# Tuning an antibody against the LexA repressor

The target is the LexA repressor from Eubacteriales, possibly just one domain of it. The binder is an antibody's paired heavy and light variable domains, numbered sequentially along each chain.

Target: MKKALTRKQEESYQCILRYTNEHGYPPTIREFGKLIGVKSTSSAFSRIKQLELNGYIRRIPASPRAIEIL

Starting design: VH: QVQLVQSGAEVKKPGESVKVSCKASGYTFTSYNIHWVRQAPGQGLEWMGWIDPSDGFIQYNEKFKGRVTITADKSTSTAYMELSSLRSEDTAVYYCARGKAVAAYWGQGTTVTVSS VL: DIQMTQSPSSLSASVGDRVTITCKASQNIHKFLAWYQQKPGKAPKLLISSASKLQSGVPSRFSGSGSGTDFTLTISSLQPEDFATYFCQQGIGYTRTFGQGTKVEIK

Folding the sequences together gives this model.
Amino acid sequence: MKKALTRKQEESYQCILRYTNEHGYPPTIREFGKLIGVKSTSSAFSRIKQLELNGYIRRIPASPRAIEIL
Amino acid sequence: QVQLVQSGAEVKKPGESVKVSCKASGYTFTSYNIHWVRQAPGQGLEWMGWIDPSDGFIQYNEKFKGRVTITADKSTSTAYMELSSLRSEDTAVYYCARGKAVAAYWGQGTTVTVSS
Amino acid sequence: DIQMTQSPSSLSASVGDRVTITCKASQNIHKFLAWYQQKPGKAPKLLISSASKLQSGVPSRFSGSGSGTDFTLTISSLQPEDFATYFCQQGIGYTRTFGQGTKVEIK
Repeated sequence: MKKALTRKQEESYQCILRYTNEHGYPPTIREFGKLIGVKSTSSAFSRIKQLELNGYIRRIPASPRAIEIL
Repeated sequence: QVQLVQSGAEVKKPGESVKVSCKASGYTFTSYNIHWVRQAPGQGLEWMGWIDPSDGFIQYNEKFKGRVTITADKSTSTAYMELSSLRSEDTAVYYCARGKAVAAYWGQGTTVTVSS
Repeated sequence: DIQMTQSPSSLSASVGDRVTITCKASQNIHKFLAWYQQKPGKAPKLLISSASKLQSGVPSRFSGSGSGTDFTLTISSLQPEDFATYFCQQGIGYTRTFGQGTKVEIK
């Protein structure tokens, strides 16, 4: 069930898509944080969690490559 | 000029293993992934897995559950695919290919025949 | 896993015909779709990446379109060298899945 994203969430999701297109697989959470310009991993994780709750990604627990695009 | 040169044809018996090599040249080996794709006679393409030589990250097709091992040797710019516990349905042409999201450069293919 | 279904499995066409091949993904793959051409005894050749991006050296008679789950490959005017098998492939995440292939034969 996909819910509408805020503008910031949409921009974050598009960063994941662009990274995946260029690199051939999704970014790590740390790489994602750099892409969206946040200073802490906790901020990056919070944004990833919102994308997951809204149905746009799935997180893979205990994996360095933790993002699966839905 | 990008080239992927694979090892020669193999004839194997059921239960044996095969290891196919793929020597890359003409680019920075660690800048791209190496994919392995096979094709049984008269059949379509089947993706087996890939490796990122820069950090050794590997992804396998679940179908091959523990039978396939993909490795890379940065010092020789060579990738390897080993398939164990061979069966007759593993008879195929095995390709390596360079790419990330897509594979633009392919090896010439290695025929592996598994017969009892 | 993501399933890729091509239609048709085979088709017969004449030189000069417009040919359309479709590919359907079992889930949203956005534009992470490639098209390959394969002739007997040869490795596949990449034609199109990102659903619509024509690869260097590929004739402009080839074009791709679509996003999400439904994709098409179009050959605007079929040439003798285009008789081959065509495969779509998804590349959205960590795995890759090919469609079963579409054989384009001379009528």

Heavy Trp50, heavy Asp52 and light Tyr94 gather around the target's loop residue Tyr25. Light His30 and Phe32 lie along a target helix, while light Ile92 meets Ile69 on a target strand. Every structure and outcome here is computed, not measured.

Each design is compared with the reference, the best so far. Antibody residues are marked heavy or light, and all others belong to the target.

## 1. What does light isoleucine 92 to valine do?

Prediction: The design scores below the reference. Light Ile92 rests against Ile69, and with valine the complex cannot be placed reliably. Losing one carbon may leave this hydrophobic contact short of reach.

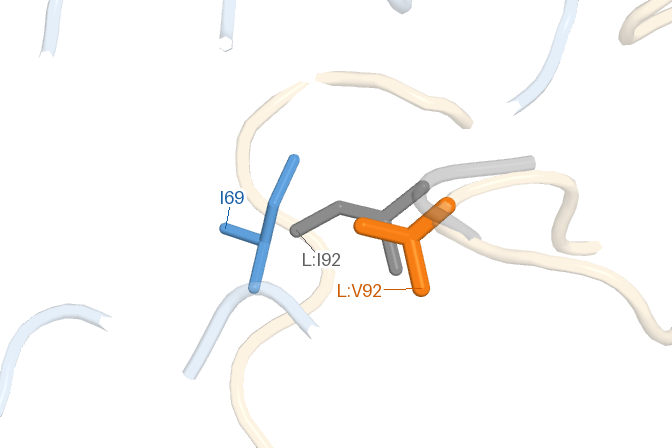
Light isoleucine 92 to valine beside Ile69, with the old side chain gray, the new one orange and target residues blue. In every panel, a dashed line is a polar contact in that particular model; the text goes by what most predictions agree on, which may be fewer bonds.

## 2. What about heavy serine 31 to aspartate, heavy alanine 101 to leucine, light histidine 30 to tyrosine and light tyrosine 94 to leucine?

Prediction: Together they are computed to be strongly unfavorable. The two heavy positions have little or no target contact in the reference, but light His30 hydrogen-bonds to Tyr13 and light Tyr94 touches several residues. No dependable complex emerges, and no single change can be blamed.

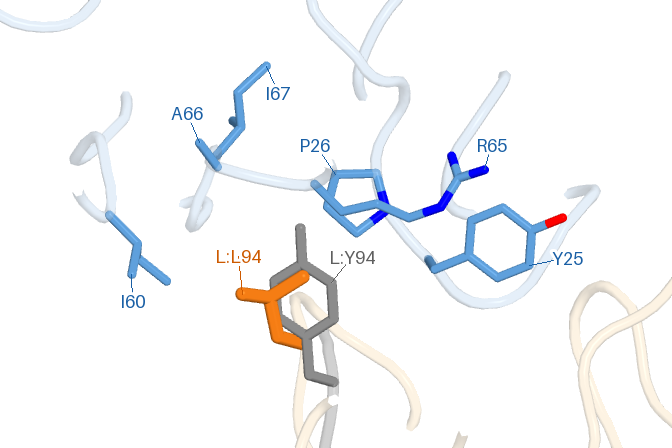
Light tyrosine 94 to leucine near Tyr25, Pro26 and Arg65.

## 3. How does light tyrosine 94 to leucine fare alone?

Prediction: It is predicted to be harmless, and the reference stays. Leucine keeps Tyr25 and Arg65 but gives up Pro26, Ile60 and Ile67, including a hydrogen bond to the Ile67 backbone. Light His30 also stops nestling against Tyr13. A smaller hydrophobic side chain apparently suffices at light 94.

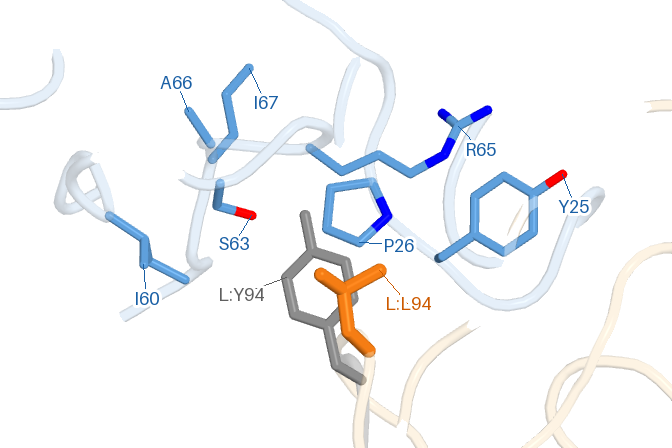
Light tyrosine 94 to leucine among Tyr25, Ile60, Arg65 and Ile67.

## 4. What follows from heavy aspartate 52 to asparagine, heavy phenylalanine 57 to tyrosine, light phenylalanine 32 to leucine and light arginine 96 to glutamate?

Prediction: Predicted affinity is far lower, and the binding arrangement is uncertain. The original residues contact Tyr25, Arg65, the helix and the Gly24 backbone, respectively. Glutamate cannot donate the hydrogen bond that light Arg96 gives Gly24, though that is only one possible cause.

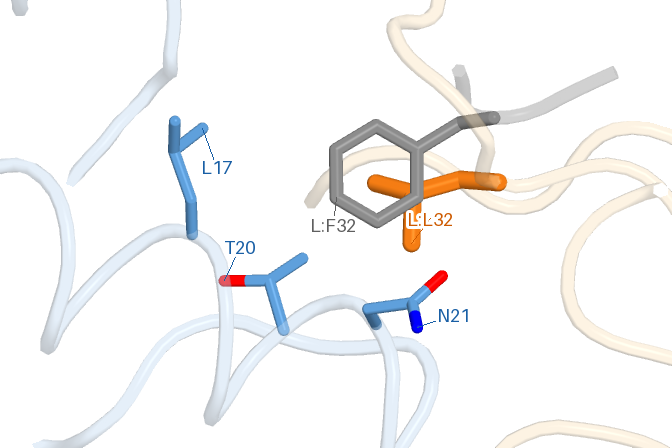
Light phenylalanine 32 to leucine beside Leu17, Thr20 and Asn21.

## 5. What happens with light tyrosine 94 to lysine?

Prediction: This scores far below the reference, with no trustworthy placement. Tyrosine occupies a largely hydrophobic patch bordered by Arg65, probably a poor home for a positive charge.

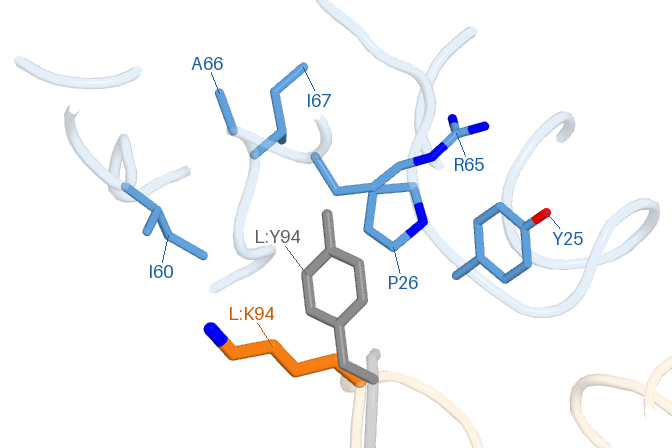
Light tyrosine 94 to lysine, overlaid on the reference's pose near Tyr25, Ile60 and Arg65.

## 6. And light tyrosine 94 to arginine?

Prediction: The change is computed to be unfavorable, though less so than lysine. Again the tyrosine's contacts give way to an unresolved interface. Since leucine is tolerated, charge is a likelier problem than loss of the ring.

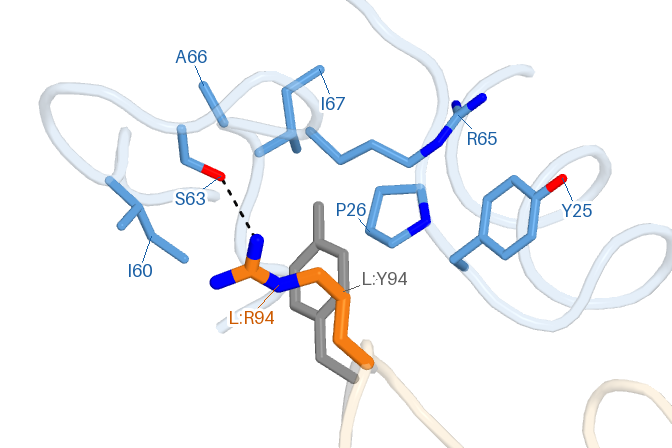
Light tyrosine 94 to arginine near Tyr25, Arg65 and Ile67.

## 7. What does heavy aspartate 52 to asparagine do alone?

Prediction: It is predicted to be helpful and becomes the reference. Both side chains hydrogen-bond to Tyr25, so the contacts do not explain the gain. A neutral amide may cost less to shield from water than a charged carboxylate.

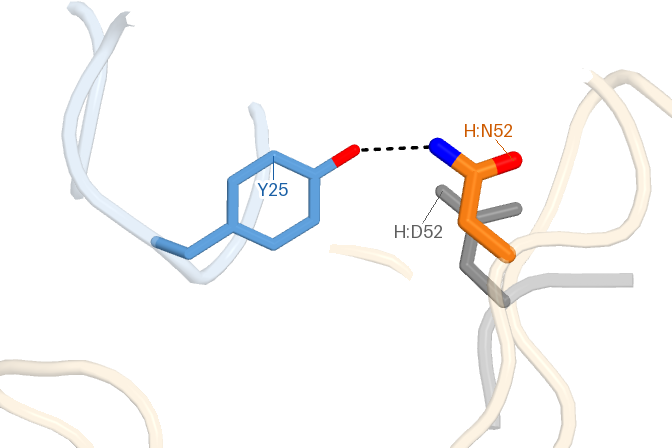
Heavy aspartate 52 to asparagine beside Tyr25.

## 8. How about light tyrosine 94 to methionine?

Prediction: Predicted affinity is higher, and methionine is carried forward. Like leucine, it retains only Tyr25 and Arg65. Heavy Phe57 shifts from Arg65 to Pro64, and light His30 picks up Ile69. A flexible, uncharged side chain may let its neighbors settle, although its own contacts offer no explanation.

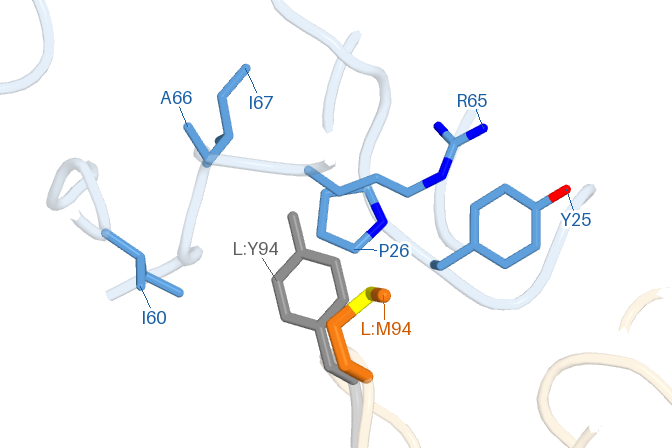
Light tyrosine 94 to methionine among Tyr25, Pro26, Arg65 and Ile67.

## 9. What comes of light glycine 93 to asparagine?

Prediction: The design scores above the reference and replaces it. Glycine only grazes the loop from Gly24 to Pro26. Asparagine lies against Pro26, Glu68 and Ile69 and hydrogen-bonds to the Ile69 backbone. It seems to fill unused space while giving the strand a polar partner.

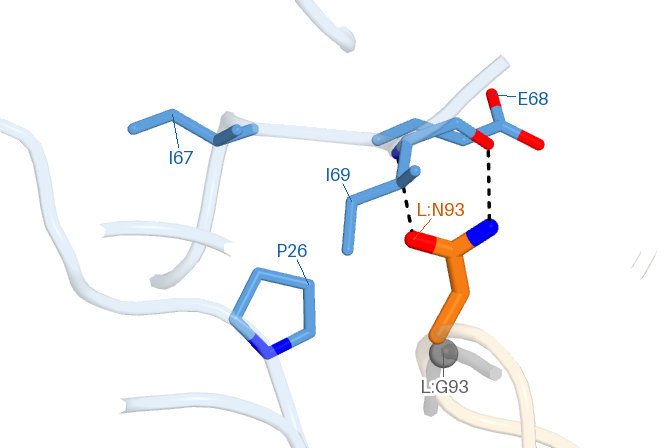
Light glycine 93 to asparagine beside Pro26, Glu68 and Ile69.

## 10. What is the effect of heavy asparagine 52 to phenylalanine?

Prediction: It is computed to be unfavorable. The hydrogen bond to Tyr25 disappears, and the new ring only brushes that residue. This position appears to need a polar partner more than bulk.

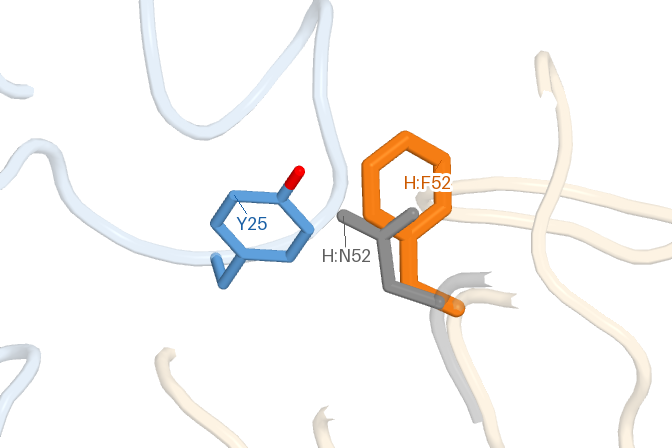
Heavy asparagine 52 to phenylalanine next to Tyr25.

## 11. How does light phenylalanine 32 to leucine do alone?

Prediction: Predicted affinity is lower. In this reference the ring spans Leu17, Thr20, Asn21 and Ile69, whereas leucine reaches only Thr20 and Asn21. Light His30 gains packing against Tyr13 and Leu17, but heavy Asn52 loses its bond to Tyr25. The broad ring probably seats the antibody better.

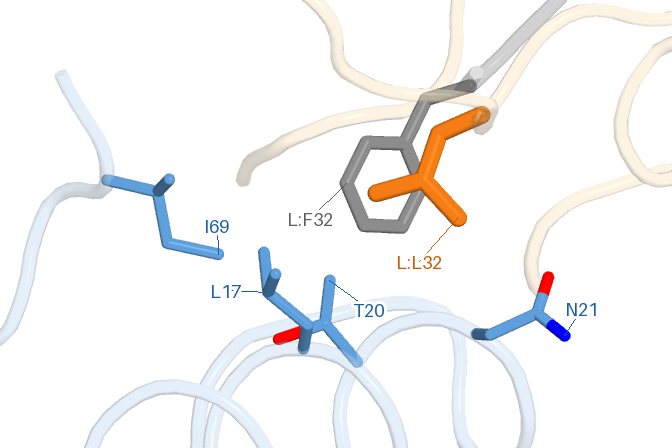
Light phenylalanine 32 to leucine with Leu17, Thr20, Asn21 and Ile69.

## 12. What about heavy alanine 101 to threonine, heavy valine 102 to threonine, heavy alanine 104 to aspartate and light methionine 94 to tyrosine?

Prediction: The combination is predicted to be helpful, and all four changes enter the reference. Heavy Thr101 settles against Gly24, which alanine only skims, while heavy 102 and 104 still make no lasting target contact. Light Tyr94 recovers its wide footprint and its bond to the Ile67 backbone.

Elsewhere, heavy Phe57 gains Tyr25 and Arg65, heavy Lys100 hydrogen-bonds to the Glu22 backbone, and light Phe32 lets go of Leu17 and Ile69. Closer engagement around the Tyr25 loop may explain the gain, but no one change earns the credit.

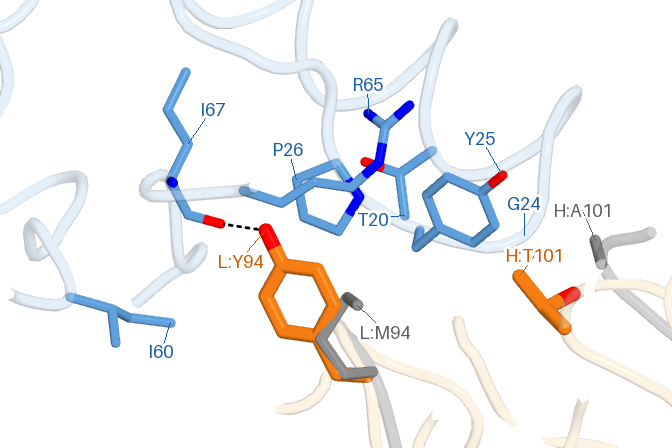
Light methionine 94 to tyrosine and heavy alanine 101 to threonine around Gly24, Tyr25 and Ile67.

## 13. Where does heavy phenylalanine 57 to isoleucine lead?

Prediction: It scores about level with the reference, which stays. Isoleucine keeps Arg65 and loses Tyr25, suggesting that an aromatic ring is optional here.

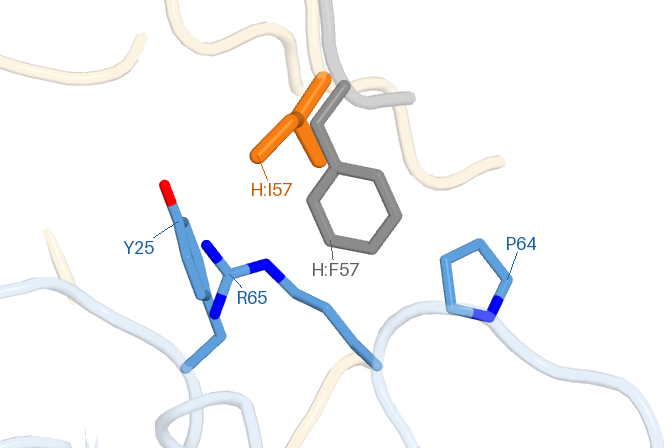
Heavy phenylalanine 57 to isoleucine near Tyr25, Pro64 and Arg65.

## 14. What does light isoleucine 92 to tyrosine do?

Prediction: The change is predicted to be very harmful. Isoleucine's contact with Ile69 gives way to a complex too uncertain to interpret. With both smaller valine and larger tyrosine scoring lower, the site seems to demand a close fit.

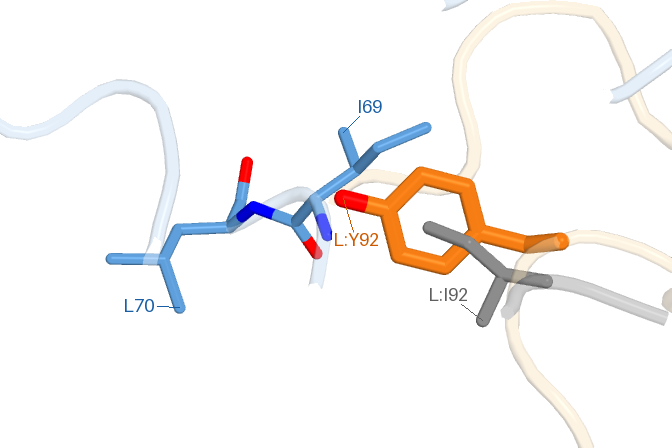
Light isoleucine 92 to tyrosine beside Ile69 and Leu70.

## 15. What follows from heavy phenylalanine 57 to leucine, light serine 50 to threonine, light tyrosine 94 to isoleucine and light arginine 96 to leucine?

Prediction: The set scores far below the reference and yields no reliable arrangement. It removes two rings from around Tyr25, alters the serine that hydrogen-bonds to Asn21, and drops the side chains bonding to the Ile67 and Gly24 backbones. Both designs that replace light Arg96 fare poorly, but neither isolates it.

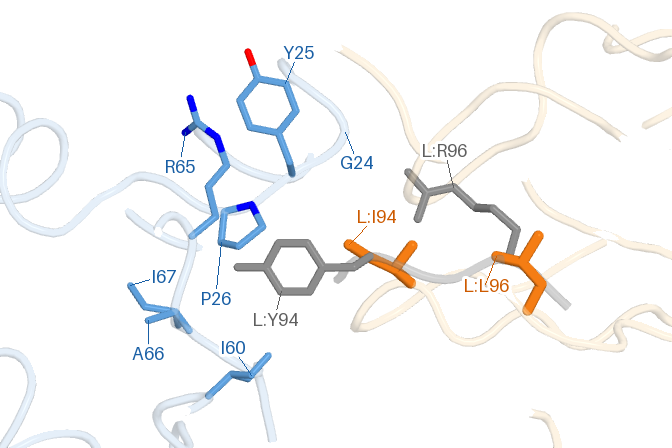
Light tyrosine 94 to isoleucine and light arginine 96 to leucine near Gly24, Tyr25 and Ile67.

## 16. What happens with light serine 50 to tyrosine?

Prediction: The change is computed to be neutral and is not kept. Serine's hydrogen bond to Asn21 becomes a packing contact with the same residue, apparently an even trade.

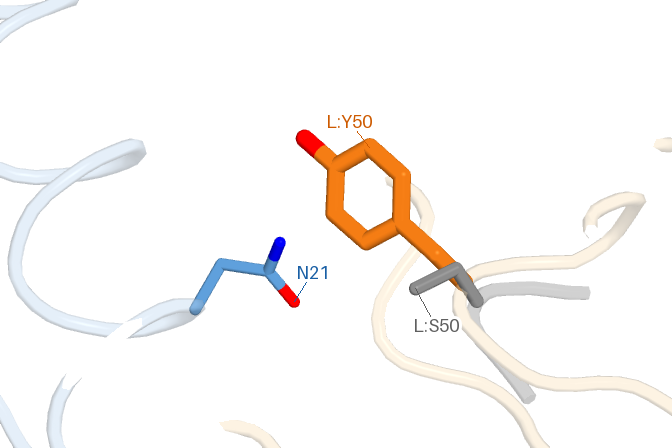
Light serine 50 to tyrosine beside Asn21.

## What this target wants

Design 12 is the overall best, with a confidently modelled interface and predicted affinity far above the start. It carries heavy Asn52, Thr101, Thr102 and Asp104, plus light Asn93.

Final design: VH: QVQLVQSGAEVKKPGESVKVSCKASGYTFTSYNIHWVRQAPGQGLEWMGWINPSDGFIQYNEKFKGRVTITADKSTSTAYMELSSLRSEDTAVYYCARGKTTADYWGQGTTVTVSS VL: DIQMTQSPSSLSASVGDRVTITCKASQNIHKFLAWYQQKPGKAPKLLISSASKLQSGVPSRFSGSGSGTDFTLTISSLQPEDFATYFCQQGINYTRTFGQGTKVEIK

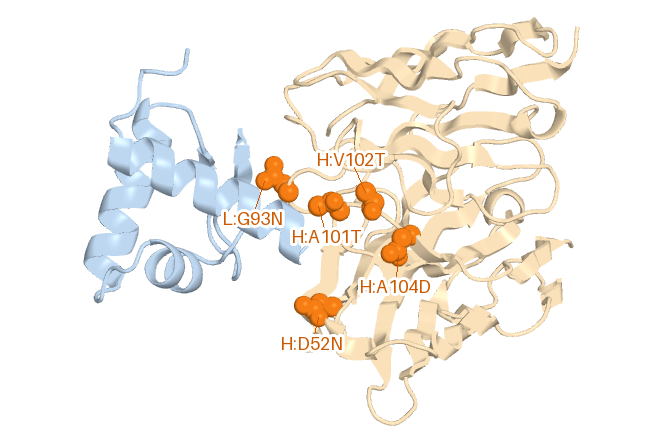
The final complex, with the target pale blue, the binder pale orange and side chains that differ from the start as orange spheres.

Around Tyr25, the predictions favor a neutral hydrogen-bond partner at heavy 52, alongside heavy Trp50, and an uncharged, largely hydrophobic side chain at light 94, such as tyrosine or methionine. At the Ile69 strand, they favor isoleucine at light 92 and a backbone-bonding asparagine at light 93. Against the helix, phenylalanine is preferred to leucine at light 32.

Heavy 57 and light 50 look more forgiving. Light His30 and Arg96 make hydrogen bonds that seem worth keeping, though neither is changed alone. The predictions argue against positive charge at light 94, a bulky nonpolar ring at heavy 52, and shrinking or enlarging light 92.